The starting design is a 66-residue helical minibinder that lays its second and third helices against CheW, a bacterial chemotaxis protein, here from Pseudomonadota. All structures are computed, and the effect of each sequence change is inferred from the modelled interface, not measured.

Target sequence: MQGEHSNESSSTGGLLLGLLADYEERSLGHDVGEASRQQQISNWDGVVFRLGDHYLTCRIDQIEEIIAFPPFYPVPGTKEWLLGLANVRGNLAPVSDLGWYLFGTRTPVTARTRLILTKIQGRLAGLVVDEVFGQRHFHTDDLEADDGWDDTALKGLVSQNFPTSEHDWGVFKVEELQRRVDFMDGSREH

Starting binder sequence: MRERLIEIAEEIRDFIEENVKDELLKEIVKQLVKLVKESDSEKDMRIYMFWLILLYEHAKKKLEKQ

Backbone model:
Amino acid sequence: MQGEHSNESSSTGGLLLGLLADYEERSLGHDVGEASRQQQISNWDGVVFRLGDHYLTCRIDQIEEIIAFPPFYPVPGTKEWLLGLANVRGNLAPVSDLGWYLFGTRTPVTARTRLILTKIQGRLAGLVVDEVFGQRHFHTDDLEADDGWDDTALKGLVSQNFPTSEHDWGVFKVEELQRRVDFMDGSREH
Amino acid sequence: MRERLIEIAEEIRDFIEENVKDELLKEIVKQLVKLVKESDSEKDMRIYMFWLILLYEHAKKKLEKQ
């Protein structure tokens, strides 16, 4: 409903700007004393999403933007899961099918499919996920170690979770993706 | 070396602009050339040039099939 009729210069980045503004307002409370310290100690703010059959979360501060699955230009001669390049509001990002990379099966593109934009080694990168449920506030005291992913494709990427009544949300370590040579070298064709 | 890579990137951009109709490809190539020219890291320049060369070769093959 937020229309295409808004002033473009003020609405550039749409969904990302909305998420960032909401996040910044929470962070910029003028009570810099005890409230800020307590928030830092106990607060874990994440985006909750689905990747295949896995319910995951990552810190909201690792995310530049979340958008609907965008147009992209395919680049031949790359790994199959590296779908191509997208221009997101003037910013170039590779579009990687994260589920395909991990599980070997192309992620279905539906109305729920989202691209999570993050920085990997300082460069913008787009990670396709099956669905994004939104933002969720966790408490760091609820974080549990969980080695149940060690026998899955998520080994090394998830080793903790936040158990809740709905799901055990695996904490996806975006920073560990950039340590994977096979992910970072999208240039080779199999 | 830097100046030569920028020259090659600009030649690819000019080729794509002149010969290709796909507006998304043209925009992507423009952004890659901008990144090559603005990069202050040889590693980053090589990454952007790699993408640019792959897109160029793909576009050339596509035009030859017309």

On the binder's second helix, Leu24 and Leu25 meet a target loop around Tyr73, while Ile28 lies across the target's strand residues Leu85, Ala86, Asn87 and Leu92. The binder's Leu32 and Leu35 also reach Leu92, and its Glu27 hydrogen-bonds to Asn87. On the third helix, Trp51 rests against the target's Val75, Thr78, Leu82 and Leu85, with Leu54, Leu55 and His58 following the target loop from Tyr73 to Pro76. The binder's Asp44 forms a salt bridge with the target's Arg123. This design is the first running best.

The first round combines Q31L and L55F, and the variant is predicted to bind about as tightly as the running best. Leu31, in the second helix, settles against the target's Asn87, Gly90, Asn91 and Leu92, where glutamine made only glancing contact. Phe55 adds the target's Pro76 and Leu85 to the old leucine's contacts. However, the binder's Trp51 gives up Val75, Thr78 and Leu82 for Leu92, so gains and losses may cancel. Neither substitution is kept.

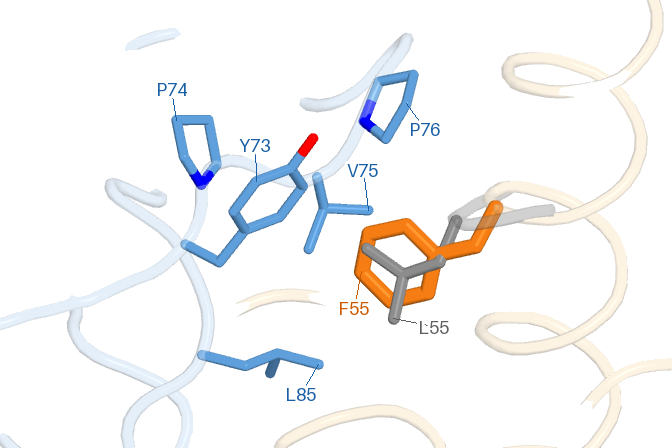
L55F beside target residues Tyr73 to Pro76 and Leu85, with the old side chain gray, the new one orange and the target's residues blue. Throughout, dashed lines are the polar contacts of just the one model drawn; the description keeps to bonds found in a majority of the models.

In the second round, I28Q, W51V and H58L together are expected to lower affinity sharply. The variant cannot be placed reliably, so only the old contacts offer clues. Glutamine puts a polar group where Ile28 covered a largely nonpolar target strand surface, and valine is too small to span what Trp51 did. Either could be responsible, as could the loss of His58 beside the target's Tyr73 and Pro76.

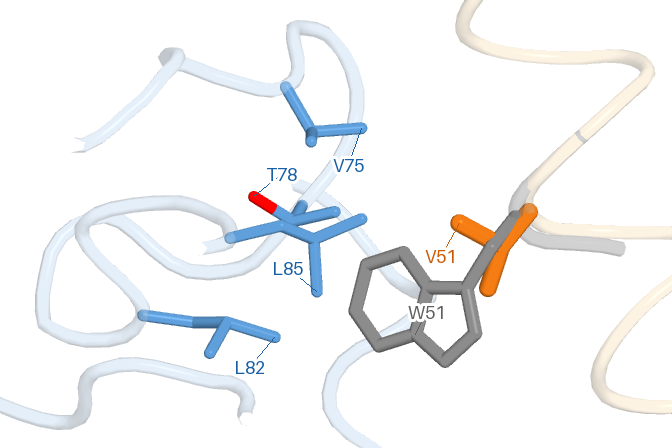
W51V laid onto the earlier design's pose, with target residues Val75, Thr78, Leu82 and Leu85.

Should K43S be made, as in the third round, predicted recognition of the target continues essentially unaltered. Lys43, in the third helix, only grazes the target's Gln121, and serine finds no lasting partner. The binder's Trp51 trades the target's Val75 and Thr78 for Pro94. The lysine appears to contribute little, and the running best stands.

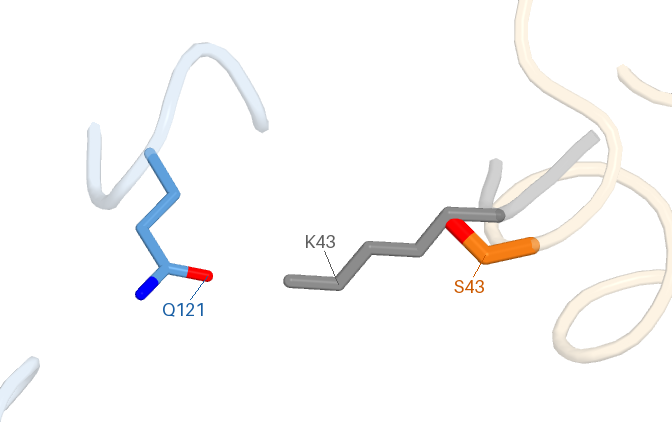
K43S near the target's Gln121.

Introduced in the fourth round, D22L, L25Y and W51E produce a large loss in computed binding. Again no dependable pose emerges. Glutamate would bring a charge to the mostly hydrophobic target patch that Trp51 covered, where shedding water is costly. That is a plausible cause, but the other two substitutions both alter the binder's approach to the target's Tyr73 and may share the blame.

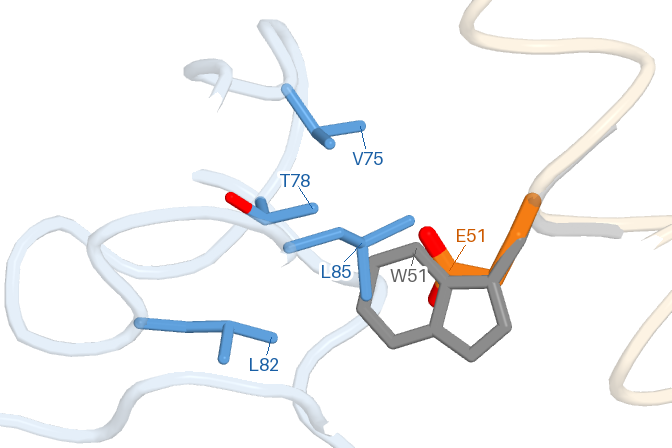
W51E laid onto the earlier design's pose, with target residues Val75, Thr78, Leu82 and Leu85.

The fifth round tests Q31L alone, and this variant is predicted to bind far more tightly than the running best. Leucine again fits against the target's Asn87, Gly90, Asn91 and Leu92, and the binder's Tyr48 now reaches Leu92 too. A loosely engaged polar side chain has become a close nonpolar one, probably extending the hydrophobic cluster around Leu92. By comparison, L55F seems to have cancelled this benefit in the first round. The Q31L design becomes the running best.

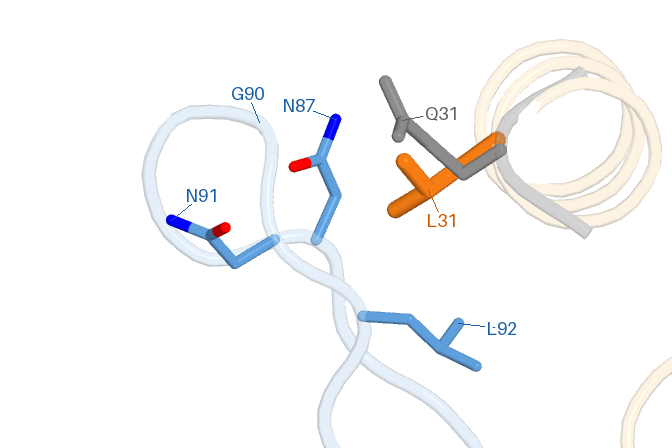
Q31L with target residues Asn87, Gly90, Asn91 and Leu92.

L31N, in the sixth round, is expected to lower affinity greatly. Asparagine hydrogen-bonds to the target's Asn87 and still touches Leu92, but it loses Gly90 and Asn91, and the binder's Tyr48 leaves Leu92. Since both amides tried here fare much worse than leucine, nonpolar coverage seems to be worth more than a hydrogen bond. Leu31 stays.

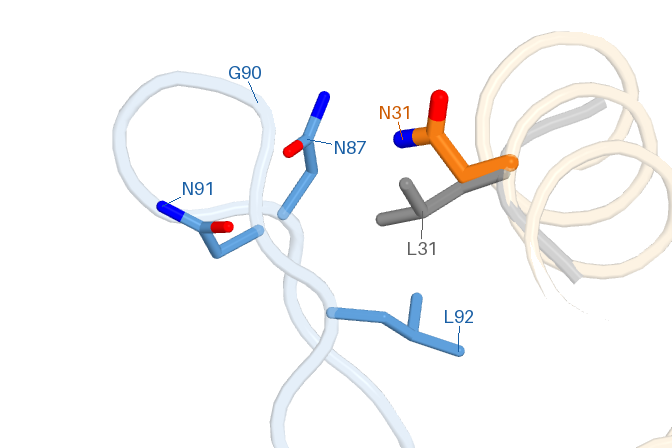
L31N with target residues Asn87, Gly90, Asn91 and Leu92.

With L25F in the seventh round, modelled recognition deteriorates severely. Phenylalanine meets the target's Tyr73 just as leucine did, and the binder's His58 gains a hydrogen bond to that tyrosine. Yet three binder contacts vanish: Asp22 with Tyr73, Phe50 with Arg188, and a hydrogen bond from Lys43 to Gln121. The larger ring may shift the binder's seating, although the local contact does not explain so large a loss. The substitution is dropped.

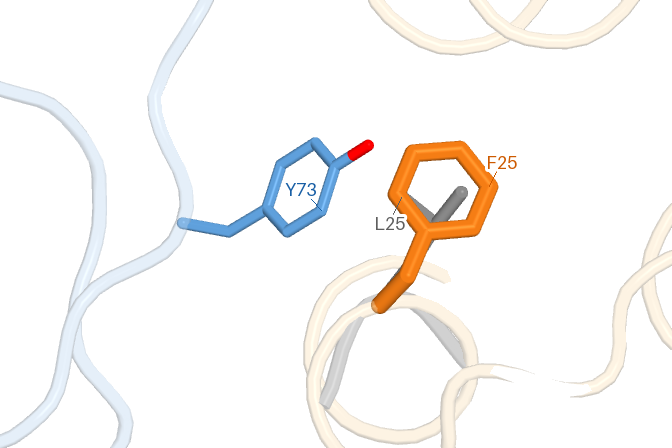
L25F beside the target's Tyr73.

Introduced in the eighth round, L54F produces a large predicted loss in binding. In the third helix, phenylalanine keeps leucine's contact with the target's Val75 and adds Thr78. Farther off, the binder's Lys43 and Phe50 again lose the target's Gln121 and Arg188. A bulky ring against this loop may prop the helix out of position, and Leu54 is retained.

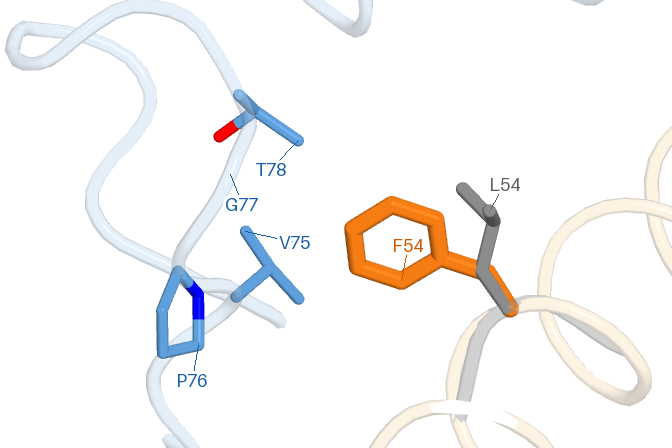
L54F with target residues Val75, Pro76, Gly77 and Thr78, the old binder laid onto the new pose.

The ninth round's variant, carrying L32F, L35M and H58V, is predicted to bind far less tightly than the running best. It has no trustworthy pose. Both binder leucines lay against the target's Leu92, and His58 against Pro76. The replacements are all hydrophobic, so a poor match in shape may be at fault, but no single substitution can be blamed.

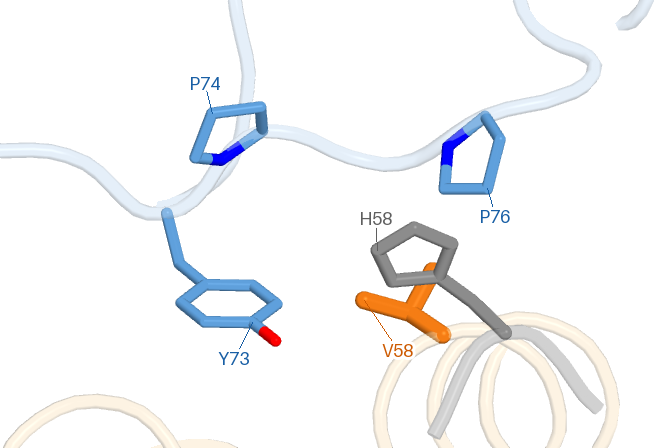
H58V with target residues Tyr73, Pro74 and Pro76.

In the tenth round, D22N and I47L are expected to raise affinity. Asn22, in the loop before the second helix, keeps aspartate's contact with the target's Tyr73 without the charge. Leu47, in the third helix, leans against the target's Arg123, which isoleucine only brushed; an arginine's hydrocarbon stem can suit a nonpolar neighbour. The binder's Leu32 gains Leu85 and its Trp51 gains Pro94, though a few contacts lapse, including the Lys43 hydrogen bond to Gln121. The credit cannot be divided, and both substitutions enter the running best.

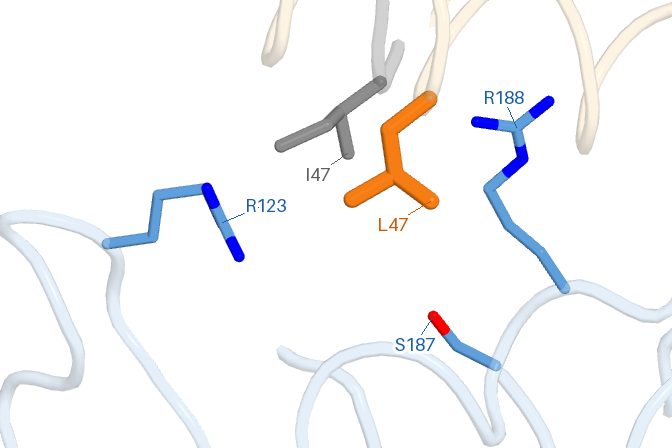
I47L with target residues Arg123, Ser187 and Arg188.

Should M1G, L54A and H58D be made, as in the eleventh round, predicted recognition improves. Binder position 1 has no steady target contact either way. Ala54 meets the target's Pro76 where leucine met Val75, and Asp58 keeps histidine's contact with Pro76. The binder's Trp51 now reaches both Val75 and Leu92. Smaller side chains may let the third helix settle closer, which would fit the result with Phe54, but none is tested alone. All three are carried forward.

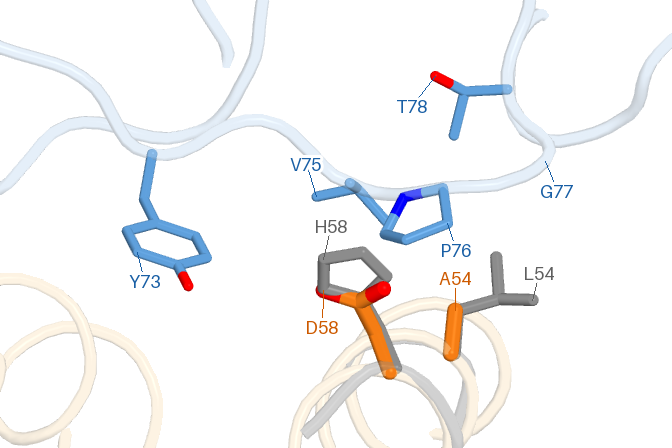
L54A and H58D with target residues Tyr73 and Val75 to Thr78.

Introduced in the twelfth round, L25M, I28A and L47F produce a steep loss in computed binding. Met25 still meets the target's Tyr73, Phe47 lies against Arg123 and Arg188, and the binder's Asp58 and Lys62 gain hydrogen bonds to Tyr73. But Ala28 only skims the target's Leu85 and Leu92, where isoleucine covered both along with Ala86 and Asn87. The resulting gap is a likely cause, though not an isolated one, and the running best stands.

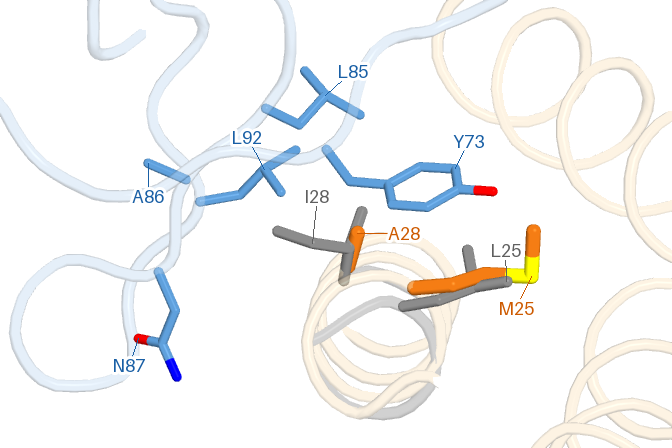
I28A and L25M with target residues Tyr73, Leu85, Ala86, Asn87 and Leu92.

The D44A variant of the thirteenth round is predicted to bind about as tightly as the running best. Alanine forfeits the salt bridge with the target's Arg123 and hardly reaches that residue, while the binder's Phe50 picks up Ser187. A charge pair near solvent often gives little net benefit, because water serves both partners well, and that may apply here. With no clear gain, Asp44 stays.

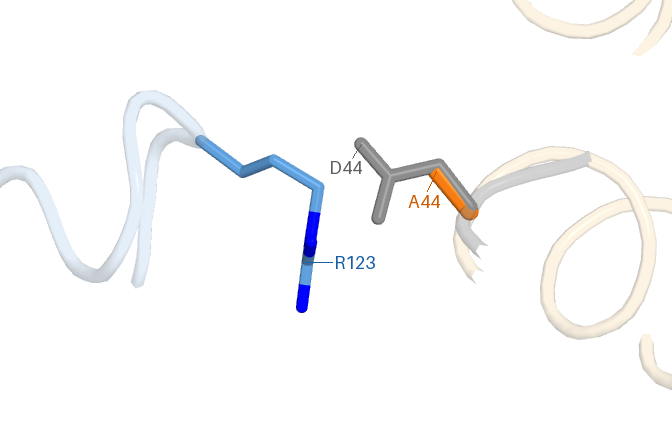
D44A beside the target's Arg123.

L24S, D44Q and Y48Q, in the fourteenth round, are expected to lower affinity. Gln44 replaces the salt bridge with hydrogen bonds to the target's Arg123 and the backbone of Gln121. Gln48, however, scarcely reaches Arg123, on which tyrosine rested. Ser24 only grazes the target's Tyr73, whereas leucine covered Pro71, Phe72 and Tyr73. Because position 44 tolerated alanine, lost packing at binder positions 24 and 48 is the likelier explanation. None is kept.

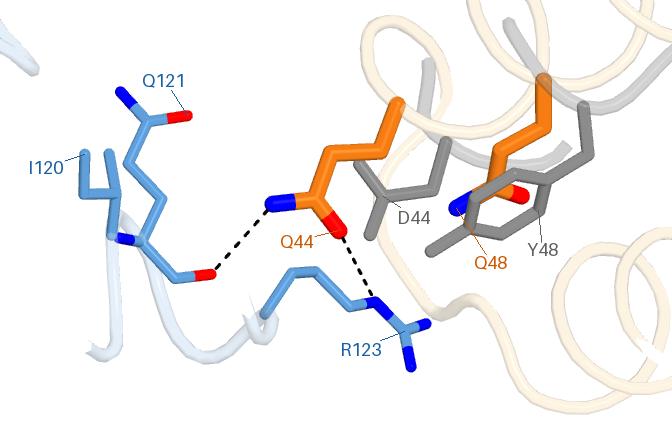
D44Q and Y48Q with target residues Ile120, Gln121 and Arg123.

With I28M and K62L in the fifteenth round, modelled recognition deteriorates sharply. Position 62, late in the third helix, is only faintly in touch with the target's Tyr73 as either residue. Met28 retains the target's Leu85, Ala86 and Asn87 but misses Leu92, which the binder's Trp51 also loses. Flexible, unbranched methionine may fill this site less well than isoleucine, though K62L could contribute. Both are dropped.

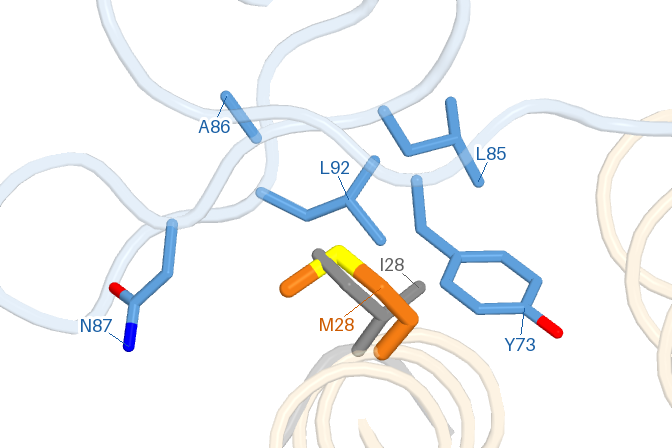
I28M with target residues Tyr73, Leu85, Ala86, Asn87 and Leu92.

Introduced in the sixteenth round, L24R, I28P and A54S produce a large predicted loss in binding. Arg24 keeps the target's Tyr73 but loses Pro71 and Phe72, and Ser54 is only loosely near Val75 and Pro76. Pro28 abandons the target's strand residues for Tyr73, and proline also tends to distort a helix. All three positions give up packing, so any may contribute, and the running best stands.

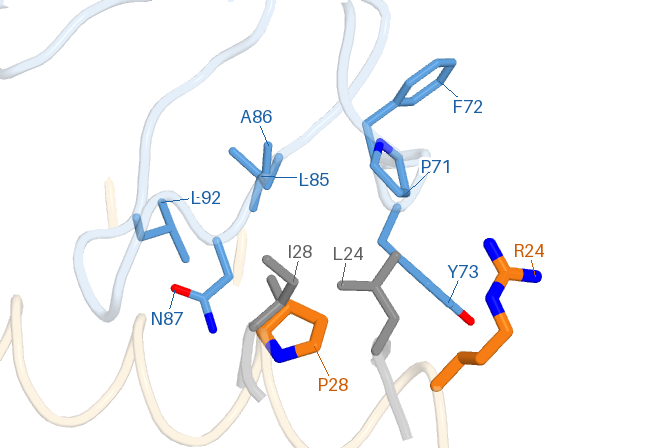
I28P and L24R with target residues Pro71 to Tyr73, Leu85 to Asn87, and Leu92.

The seventeenth round's variant, with L25W and I28V, is predicted to bind less tightly than the running best. Trp25 reaches only the target's Tyr73, as leucine did. Val28, one carbon smaller than isoleucine, holds the target's Leu85 and Leu92 but loses Ala86 and Asn87. Valine's branched shape may preserve part of the fit, though the bulky tryptophan prevents a clean comparison. Neither is kept.

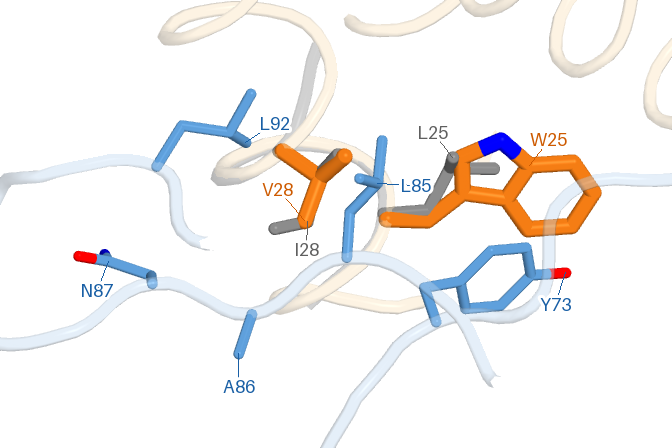
I28V and L25W with target residues Tyr73, Leu85, Ala86, Asn87 and Leu92.

In the eighteenth round, N22P is expected to leave affinity intact. Proline makes only slight contact with the target's Tyr73, against which asparagine rested. That contact seems dispensable, and a loop can often accommodate proline more easily than a helix can. The running best is unchanged.

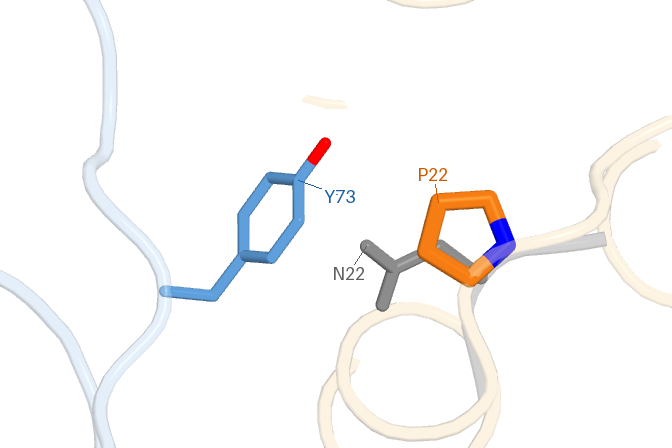
N22P beside the target's Tyr73.

The overall best is the design from the eleventh round, carrying M1G, D22N, Q31L, I47L, L54A and H58D. Its interface is modelled with confidence, and it is predicted to bind far more tightly than the starting design.

Final binder sequence: GRERLIEIAEEIRDFIEENVKNELLKEIVKLLVKLVKESDSEKDMRLYMFWLIALYEDAKKKLEKQ

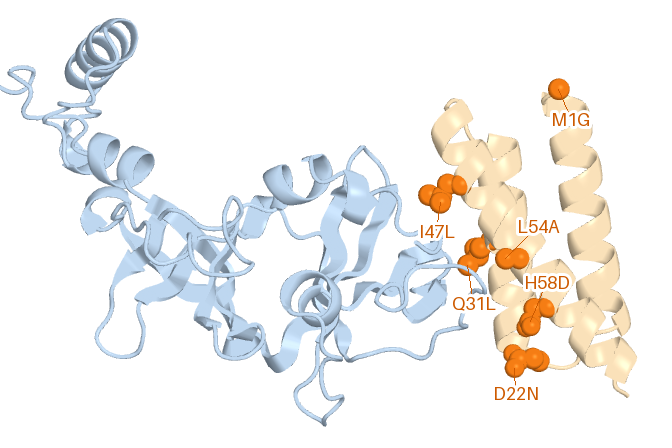
The final complex, with the target pale blue, the binder pale orange and the side chains that differ from the start as orange spheres.

Against this target, the predictions favor well-fitted nonpolar side chains over the surface formed by its Leu85, Asn87 and Leu92. The clearest case is leucine at binder position 31, where either amide is much poorer. Ile28 and Trp51 also appear to carry the interface, supported by Leu32 and Leu35. Every variant replacing Ile28 or Trp51 fares worse, although always alongside other substitutions.

Along the target loop from Pro71 to Pro76, the predictions favor modest size: leucines at binder positions 24, 25 and 55, with alanine at 54 and aspartate at 58 supported as part of a combined change. Phenylalanine is best avoided at 25 and 54, and probably at 55. Near the target's Arg123, the favored design has Leu47 and Tyr48, while the Asp44 salt bridge appears optional and binder positions 22 and 43 tolerate change. Throughout, the predictions disfavor trading close nonpolar packing for extra hydrogen bonds, or adding bulk simply to touch more of the target.